# Nanobody swaps against a staphylococcal YolD-like protein

The target is a YolD-like family protein from Staphylococcus.

Target sequence: PFKTITEQFERINQYIEDQNKVEKSKLSDEQLDMLDNVVQYKIYKNEQADIEYWKNGYYFTQTAYIKEINSMKKTIVISNETGNEYIEIPIDDIKNIE

Starting nanobody, numbered sequentially along the chain: EVQLVESGGGLVQAGDSLRLSCTASGRTSSDRHMAWFRQAPGKEREFVSVIFLEFGNTDYADSVRGRFSISADSAKNTVYLQMNSLKPEDTAVYYCAVRRSYLLLLLKGSGSVDHWGQGTQVTVSS

All structures and binding effects here are predicted by computer, not measured at the bench.

## CDR2 and the target helix

Trial 1 is Phe55Val + Asn57Leu. The binder's Phe55 rests against target Gln40, Tyr41 and Tyr44, while Asn57 hydrogen-bonds to the side chain and backbone of Gln40. The pair is expected to reduce affinity sharply, so the starting sequence remains the working design. The variant cannot be placed reliably, perhaps because valine covers less of the helix and leucine's side chain cannot form hydrogen bonds.

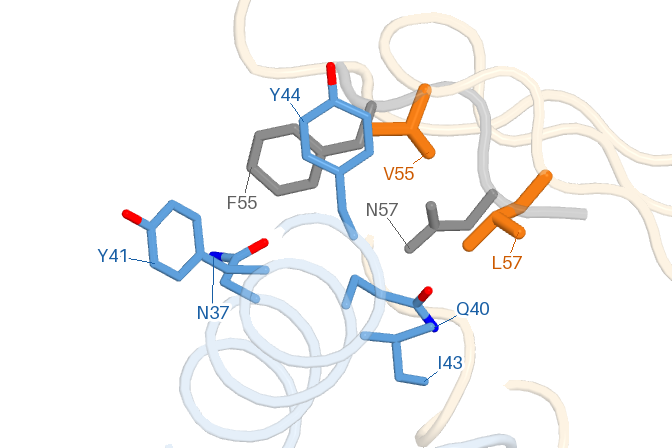
Phe55Val + Asn57Leu near target Gln40, Tyr41 and Tyr44, with old side chains gray, new ones orange and target residues blue. Throughout, dashed lines are the polar contacts of just the one model drawn; some don't hold up in repeat predictions, and the text doesn't count them.

Trial 2, Phe52Gly + Leu107Thr, changes a CDR2 ring touching target Gln40 and a CDR3 leucine touching target Leu32 and Ile91. It is predicted to be deleterious and is dropped. Gly52 makes no lasting contact, and Thr107 only grazes the target. Binder Asp59 and Ser101 gain hydrogen bonds, but His33 loses its hold on target Asp36 and Gln40, and Asn57 its bond to the Gln40 backbone. The smaller side chains may let the interface shift.

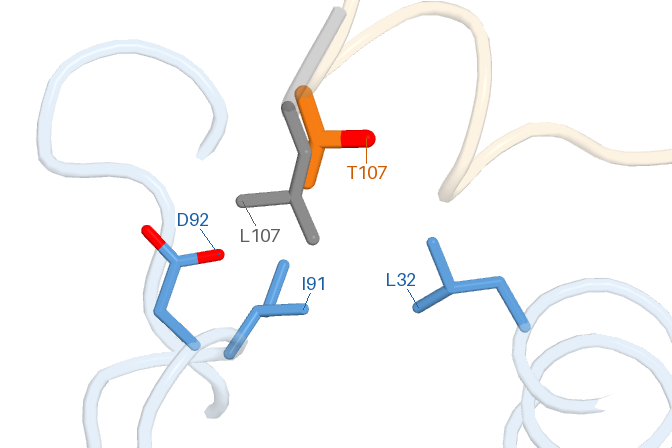
Leu107Thr beside target Leu32, Ile91 and Asp92.

## The CDR3 loop and neighboring CDR2

Trial 3 makes Leu103Ser + Leu104Thr in CDR3. Leu103 nestles among target Leu35, Asp36 and Ile91, with its backbone hydrogen-bonded to Asp36; Leu104 touches target Asp29. A large reduction in affinity is expected, and neither swap is kept. No dependable binding mode emerges, possibly because serine is too small and polar for the hydrophobic patch.

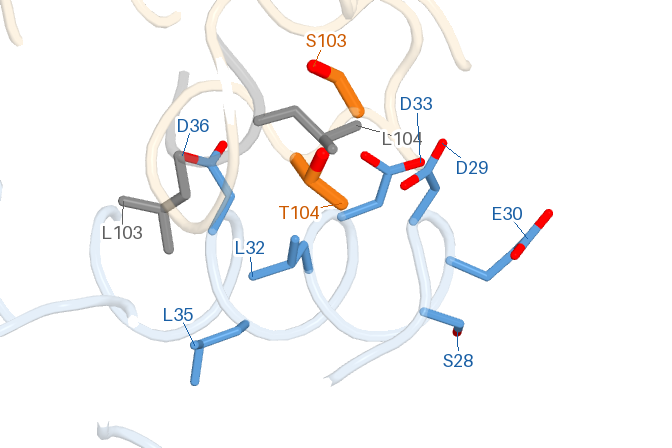
Leu103Ser + Leu104Thr overlaid on the earlier design's pose, near target Asp29, Leu35 and Asp36.

Trial 4 is Tyr102Arg + Lys108Pro. Tyr102 contacts target Ile69 and hydrogen-bonds through its backbone to target Asp36, while Lys108 forms a salt bridge with target Asp29. The pair is predicted to be strongly deleterious and is discarded. Its placement is uncertain; proline may distort CDR3, or arginine may substitute poorly for the ring.

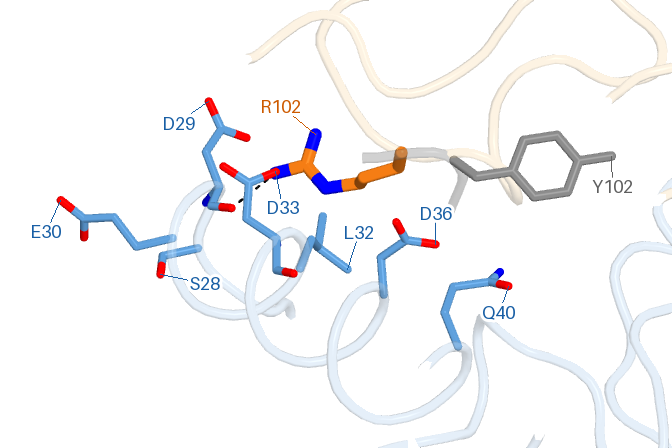
Tyr102Arg with target Asp29, Asp33, Asp36 and Gln40.

Trial 5, Phe55Ile + Leu103Trp, revisits the ring beside target Tyr41 and Tyr44 and the leucine beside target Leu35 and Ile91. Affinity is expected to fall, and the working design stands. Ile55 keeps the same partners. Trp103 reaches further, to target Val39 and Ile94, but loses its backbone bond to target Asp36, which binder Ser101 also stops touching. The bulky indole may push the loop off the helix.

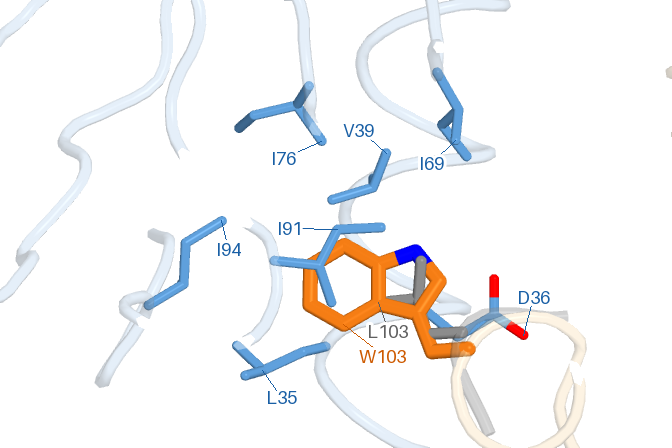
Leu103Trp among target Leu35, Asp36, Val39, Ile91 and Ile94.

Trial 6 introduces Ser101Asp + Tyr102Asp. Ser101 lies against target Asp33 and Asp36, and Tyr102 links target Asp36 and Ile69. The change is predicted to be highly deleterious and is set aside. There is no trustworthy complex to inspect, but repulsion between the added carboxylates and the acidic helix is a likely cause.

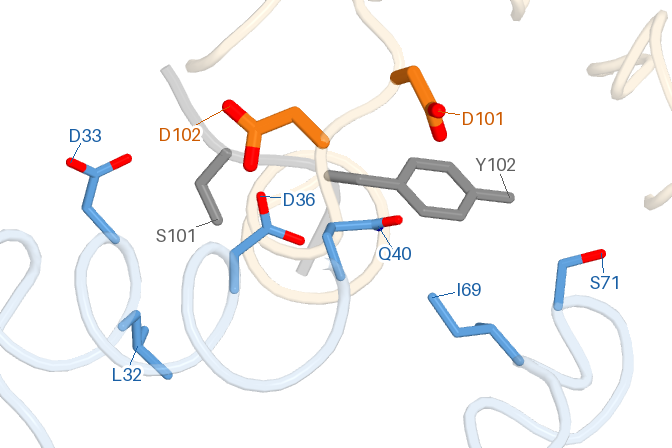
Ser101Asp + Tyr102Asp near target Asp33, Asp36 and Ile69.

Trial 7, Leu103Ile + Leu104Phe, replaces the leucine at the target's Leu35 and Ile91 patch and the one at target Asp29. It is expected to reduce affinity greatly and is dropped. The nanobody finds no clear position. Both new residues are hydrophobic, so shape probably matters: isoleucine branches closer to the backbone, and phenylalanine is bulkier.

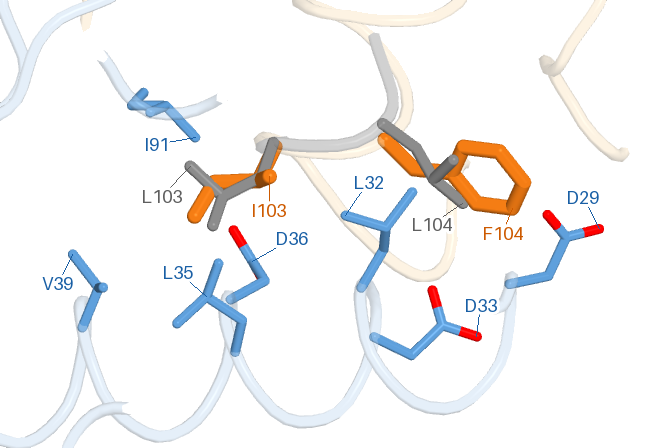
Leu103Ile + Leu104Phe near target Asp29, Leu35 and Ile91.

Trial 8 tests Asp59Trp + Lys108Ser. CDR2's Asp59 only brushes target Ile69 and Ser71, and Lys108 pairs with target Asp29. The result is predicted to be about neutral and is not carried forward. Trp59 now leans on target Gln40 and Ile69, while Ser108 has no stable partner. The new packing may offset the lost salt bridge, or neither may matter much.

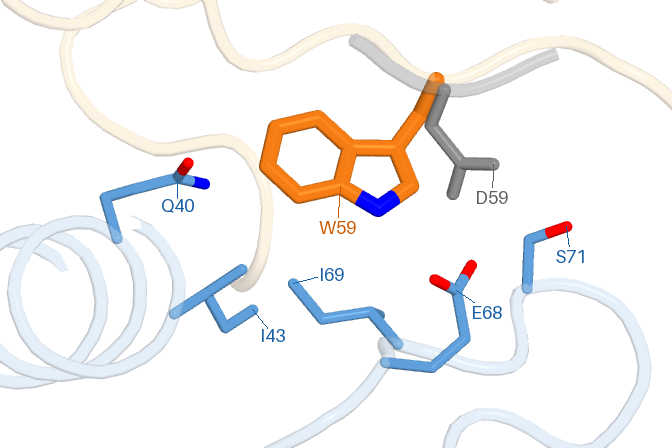
Asp59Trp beside target Gln40, Ile69 and Ser71.

Trial 9 is Leu104Arg + Lys108Gln. Both old residues meet target Asp29, the leucine through packing and the lysine through a salt bridge. The pair is expected to enhance affinity greatly and enters the working design. Arg104 forms salt bridges with target Asp29 and Asp33 and lies against Leu32, while Gln108 hydrogen-bonds to Asp29. Binder Leu103 gains contact with target Ile69, and binder Arg100 loses its packing against Asp33. Arginine plausibly suits this acidic stretch better than leucine, though neither swap is tested alone.

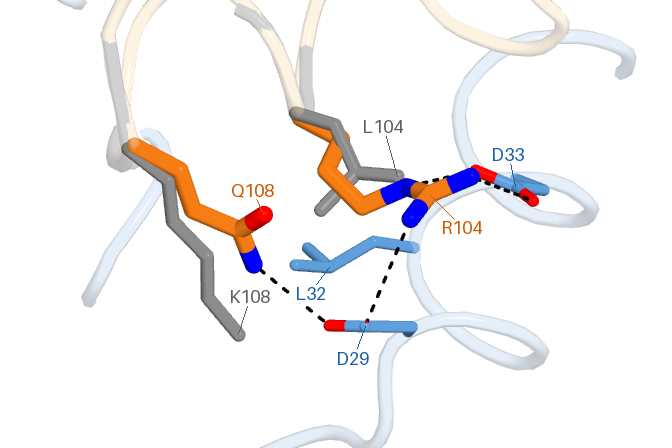
Leu104Arg + Lys108Gln with target Asp29, Leu32 and Asp33.

## Along the target helix and its adjacent loop

Trial 10 repeats Phe55Val + Asn57Leu on the new working design, replacing the ring by target Tyr41 and Tyr44 and the amide bonded to target Gln40. Again it is predicted to be strongly deleterious and is discarded. The binding mode is unresolved, suggesting that the revised CDR3 cannot make up for these CDR2 contacts.

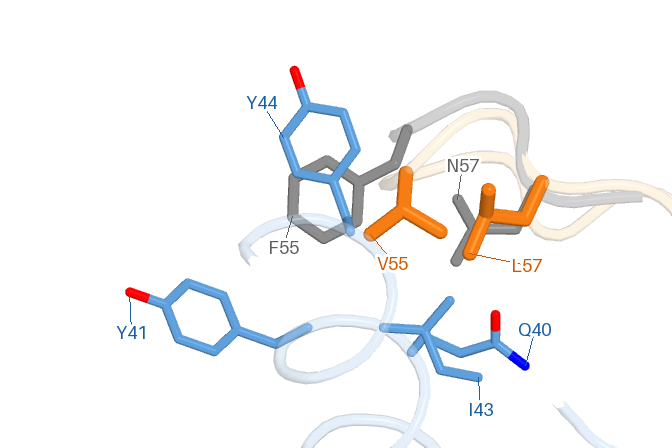
Phe55Val + Asn57Leu superimposed on the earlier design's pose, near target Gln40, Tyr41 and Tyr44.

Trial 11 makes Asp59Gly + Leu106Ile. Asp59 skims target Ile69 and Ser71; CDR3's Leu106 touches Ser71 and makes a backbone hydrogen bond with target Lys74. Reduced affinity is expected, so neither swap stays. Gly59 has no steady partner. Ile106 contacts target Ser71, Lys74 and Ile91 but lacks the backbone bond, and binder Leu103 loses target Ile69. The added packing may not repay the lost bond, or glycine may loosen CDR2.

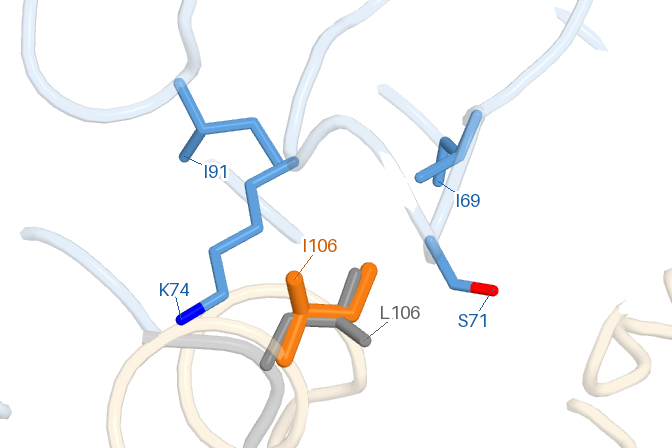
Leu106Ile among target Ile69, Ser71, Lys74 and Ile91.

Trial 12, Arg100Phe + Ser101Thr, alters a CDR3 arginine salt-bridged to target Asp33 and the serine against target Asp33 and Asp36. Predicted affinity is essentially unchanged, and the working design stays. Phe100 leaves the target, while Thr101 adds a hydrogen bond to Asp33. Binder His33 and Leu103 lose contact with target Gln40 and Ile69, respectively. The salt bridge may be dispensable with Arg104 nearby, or the new bond may compensate.

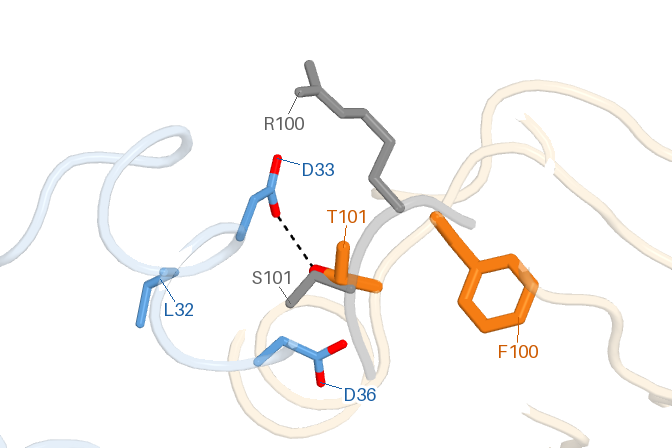
Arg100Phe + Ser101Thr near target Leu32, Asp33 and Asp36.

Trial 13 combines Thr28Ser + Phe55Tyr. CDR1's Thr28 has no regular target contact, whereas Phe55 meets target Gln40, Tyr41 and Tyr44. The pair is predicted to be beneficial, and both swaps are adopted. Ser28 stays out of contact, Tyr55 keeps the same neighbors, and binder Arg32 loses packing against target Asn37. The contacts do not explain the gain, although a hydroxyl-bearing ring may suit this partly polar surface.

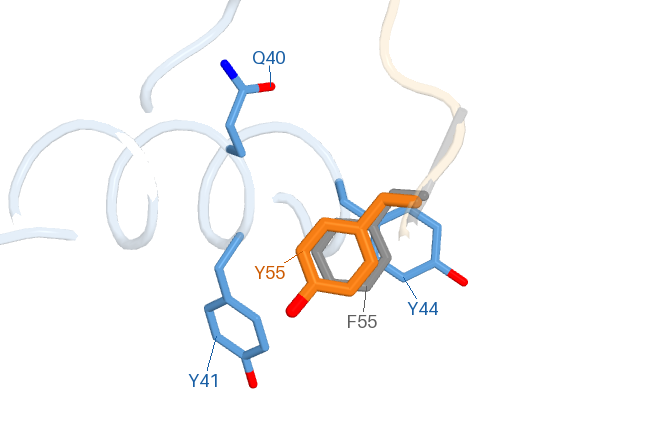
Phe55Tyr beside target Gln40, Tyr41 and Tyr44.

Trial 14 is Tyr55Met + Arg100Tyr. Tyr55 covers target Gln40, Tyr41 and Tyr44, while Arg100 by now only grazes target Asp33 and Asp36. Affinity is expected to drop steeply, and the pair is rejected. No reliable arrangement is found. Since position 100 tolerates a ring in trial 12, losing the ring at 55 seems the likelier cause.

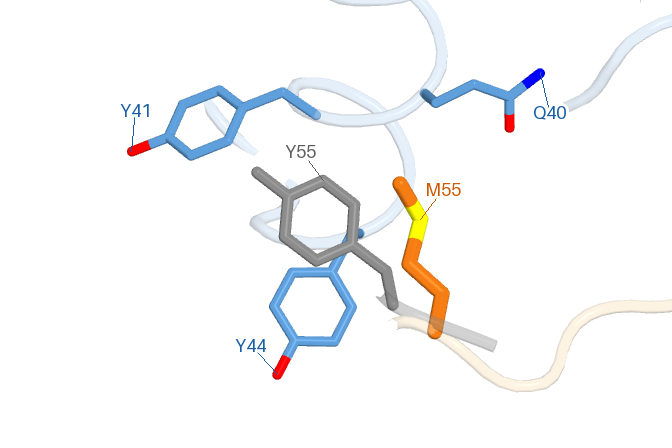
Tyr55Met with target Gln40, Tyr41 and Tyr44.

Trial 15 makes Phe52His + Asp114Ser. Phe52 sits against target Gln40, and CDR3's Asp114 has no consistent target partner. The swaps are expected to enhance affinity and join the working design. His52 still meets Gln40, Ser114 remains uninvolved, and binder His33 loses packing against target Asp36. No new contact accounts for the result. A polar ring may suit the glutamine, or shedding a negative charge may help against an acidic site.

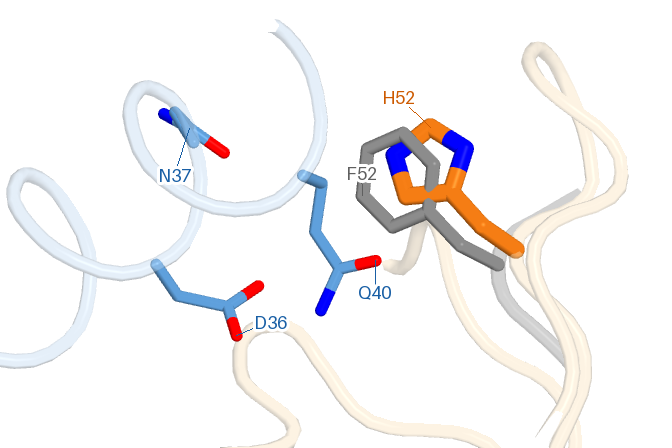
Phe52His near target Asp36, Asn37 and Gln40.

## CDR3 and CDR1 at the target's aspartates

Trial 16 is Arg104Phe + Leu107Tyr. Arg104 bridges to target Asp29 and Asp33, and Leu107 lies among target Leu32, Lys74, Ile91 and Asp92. The pair is predicted to be strongly deleterious and is dropped. Tyr107 keeps those neighbors, but Phe104 retains only packing against Asp29. Binder Arg100 regains packing against Asp33, while His33 loses its bond to target Asp36 and Leu103 its contact with target Ile69. The missing salt bridges are the likeliest cause, though tyrosine's bulk may contribute.

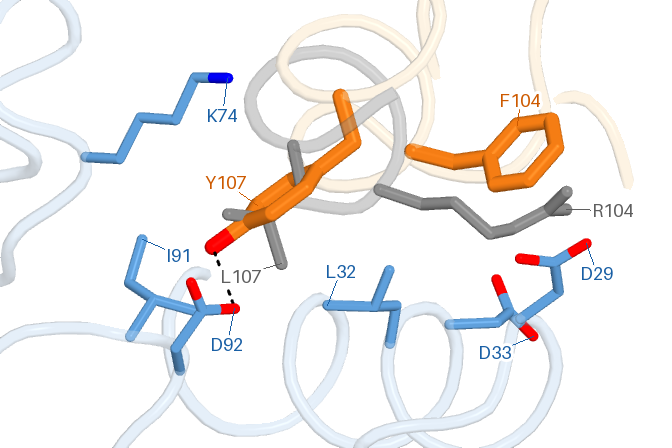
Arg104Phe + Leu107Tyr with target Asp29, Leu32, Asp33 and Ile91.

Trial 17, Arg32Ser + His33Asn, changes CDR1. Arg32 hydrogen-bonds to target Asn37; His33 bonds to target Asp36 and touches target Gln40. It is expected to reduce affinity and is not kept. Ser32 scarcely reaches Asn37, Asn33 keeps the Asp36 bond but loses Gln40, and binder Arg100 settles against target Asp33. The smaller side chains probably cover the helix less well.

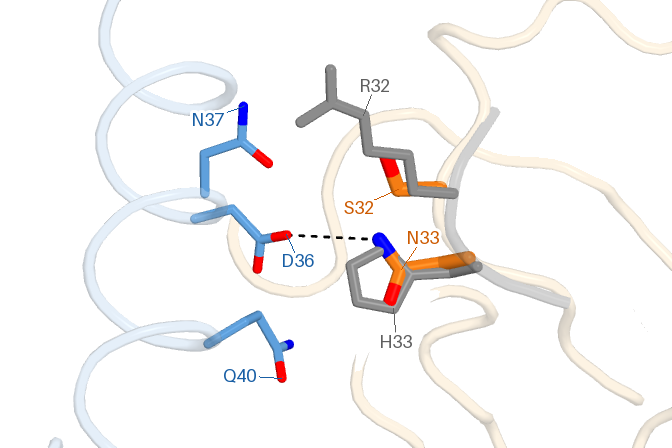
Arg32Ser + His33Asn beside target Asp36, Asn37 and Gln40.

## The whole interface

The best design comes from trial 15 and carries Thr28Ser + Phe52His + Phe55Tyr + Leu104Arg + Lys108Gln + Asp114Ser. Its interface is modelled with confidence, and its swaps together are expected to enhance affinity greatly over the start.

Final sequence: EVQLVESGGGLVQAGDSLRLSCTASGRSSSDRHMAWFRQAPGKEREFVSVIHLEYGNTDYADSVRGRFSISADSAKNTVYLQMNSLKPEDTAVYYCAVRRSYLRLLLQGSGSVSHWGQGTQVTVSS

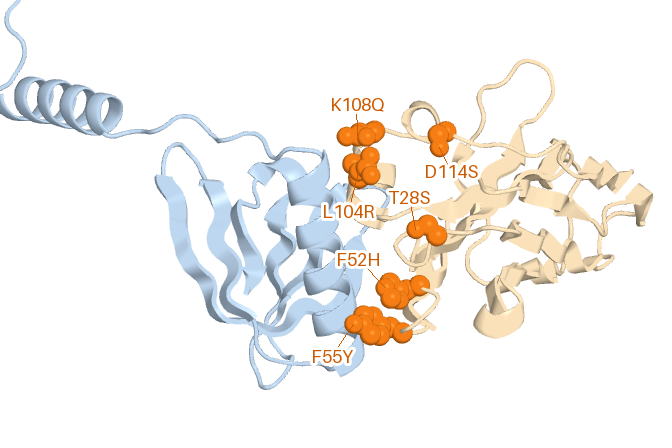
The final complex, with the target pale blue, the binder pale orange and side chains that differ from the start as orange spheres.

Every trial pairs its swaps, so preferences at single positions are inferences. In CDR3, the predictions favor arginine at 104 facing target Asp29 and Asp33, accompanied by glutamine at 108. They favor a small hydroxyl residue at 101, tyrosine at 102, and leucines at 103, 106 and 107. This combination covers the hydrophobic surface around target Leu32, Leu35, Ile69 and Ile91 while keeping backbone hydrogen bonds to target Asp36 and Lys74.

Around target Gln40, Tyr41 and Tyr44, they favor rings with some polarity, the binder's His52 and Tyr55, with Asn57 supplying hydrogen bonds. CDR1's Arg32 and His33 complete the coverage of the helix. Binder positions 59, 100 and 108 appear to tolerate some change.

The predictions disfavor acidic residues facing the target's aspartates, loss of the ring at 52 or 55, and possibly proline within CDR3. They also disfavor reshaping the leucines at 103, 106 and 107, particularly when extra packing costs a backbone hydrogen bond.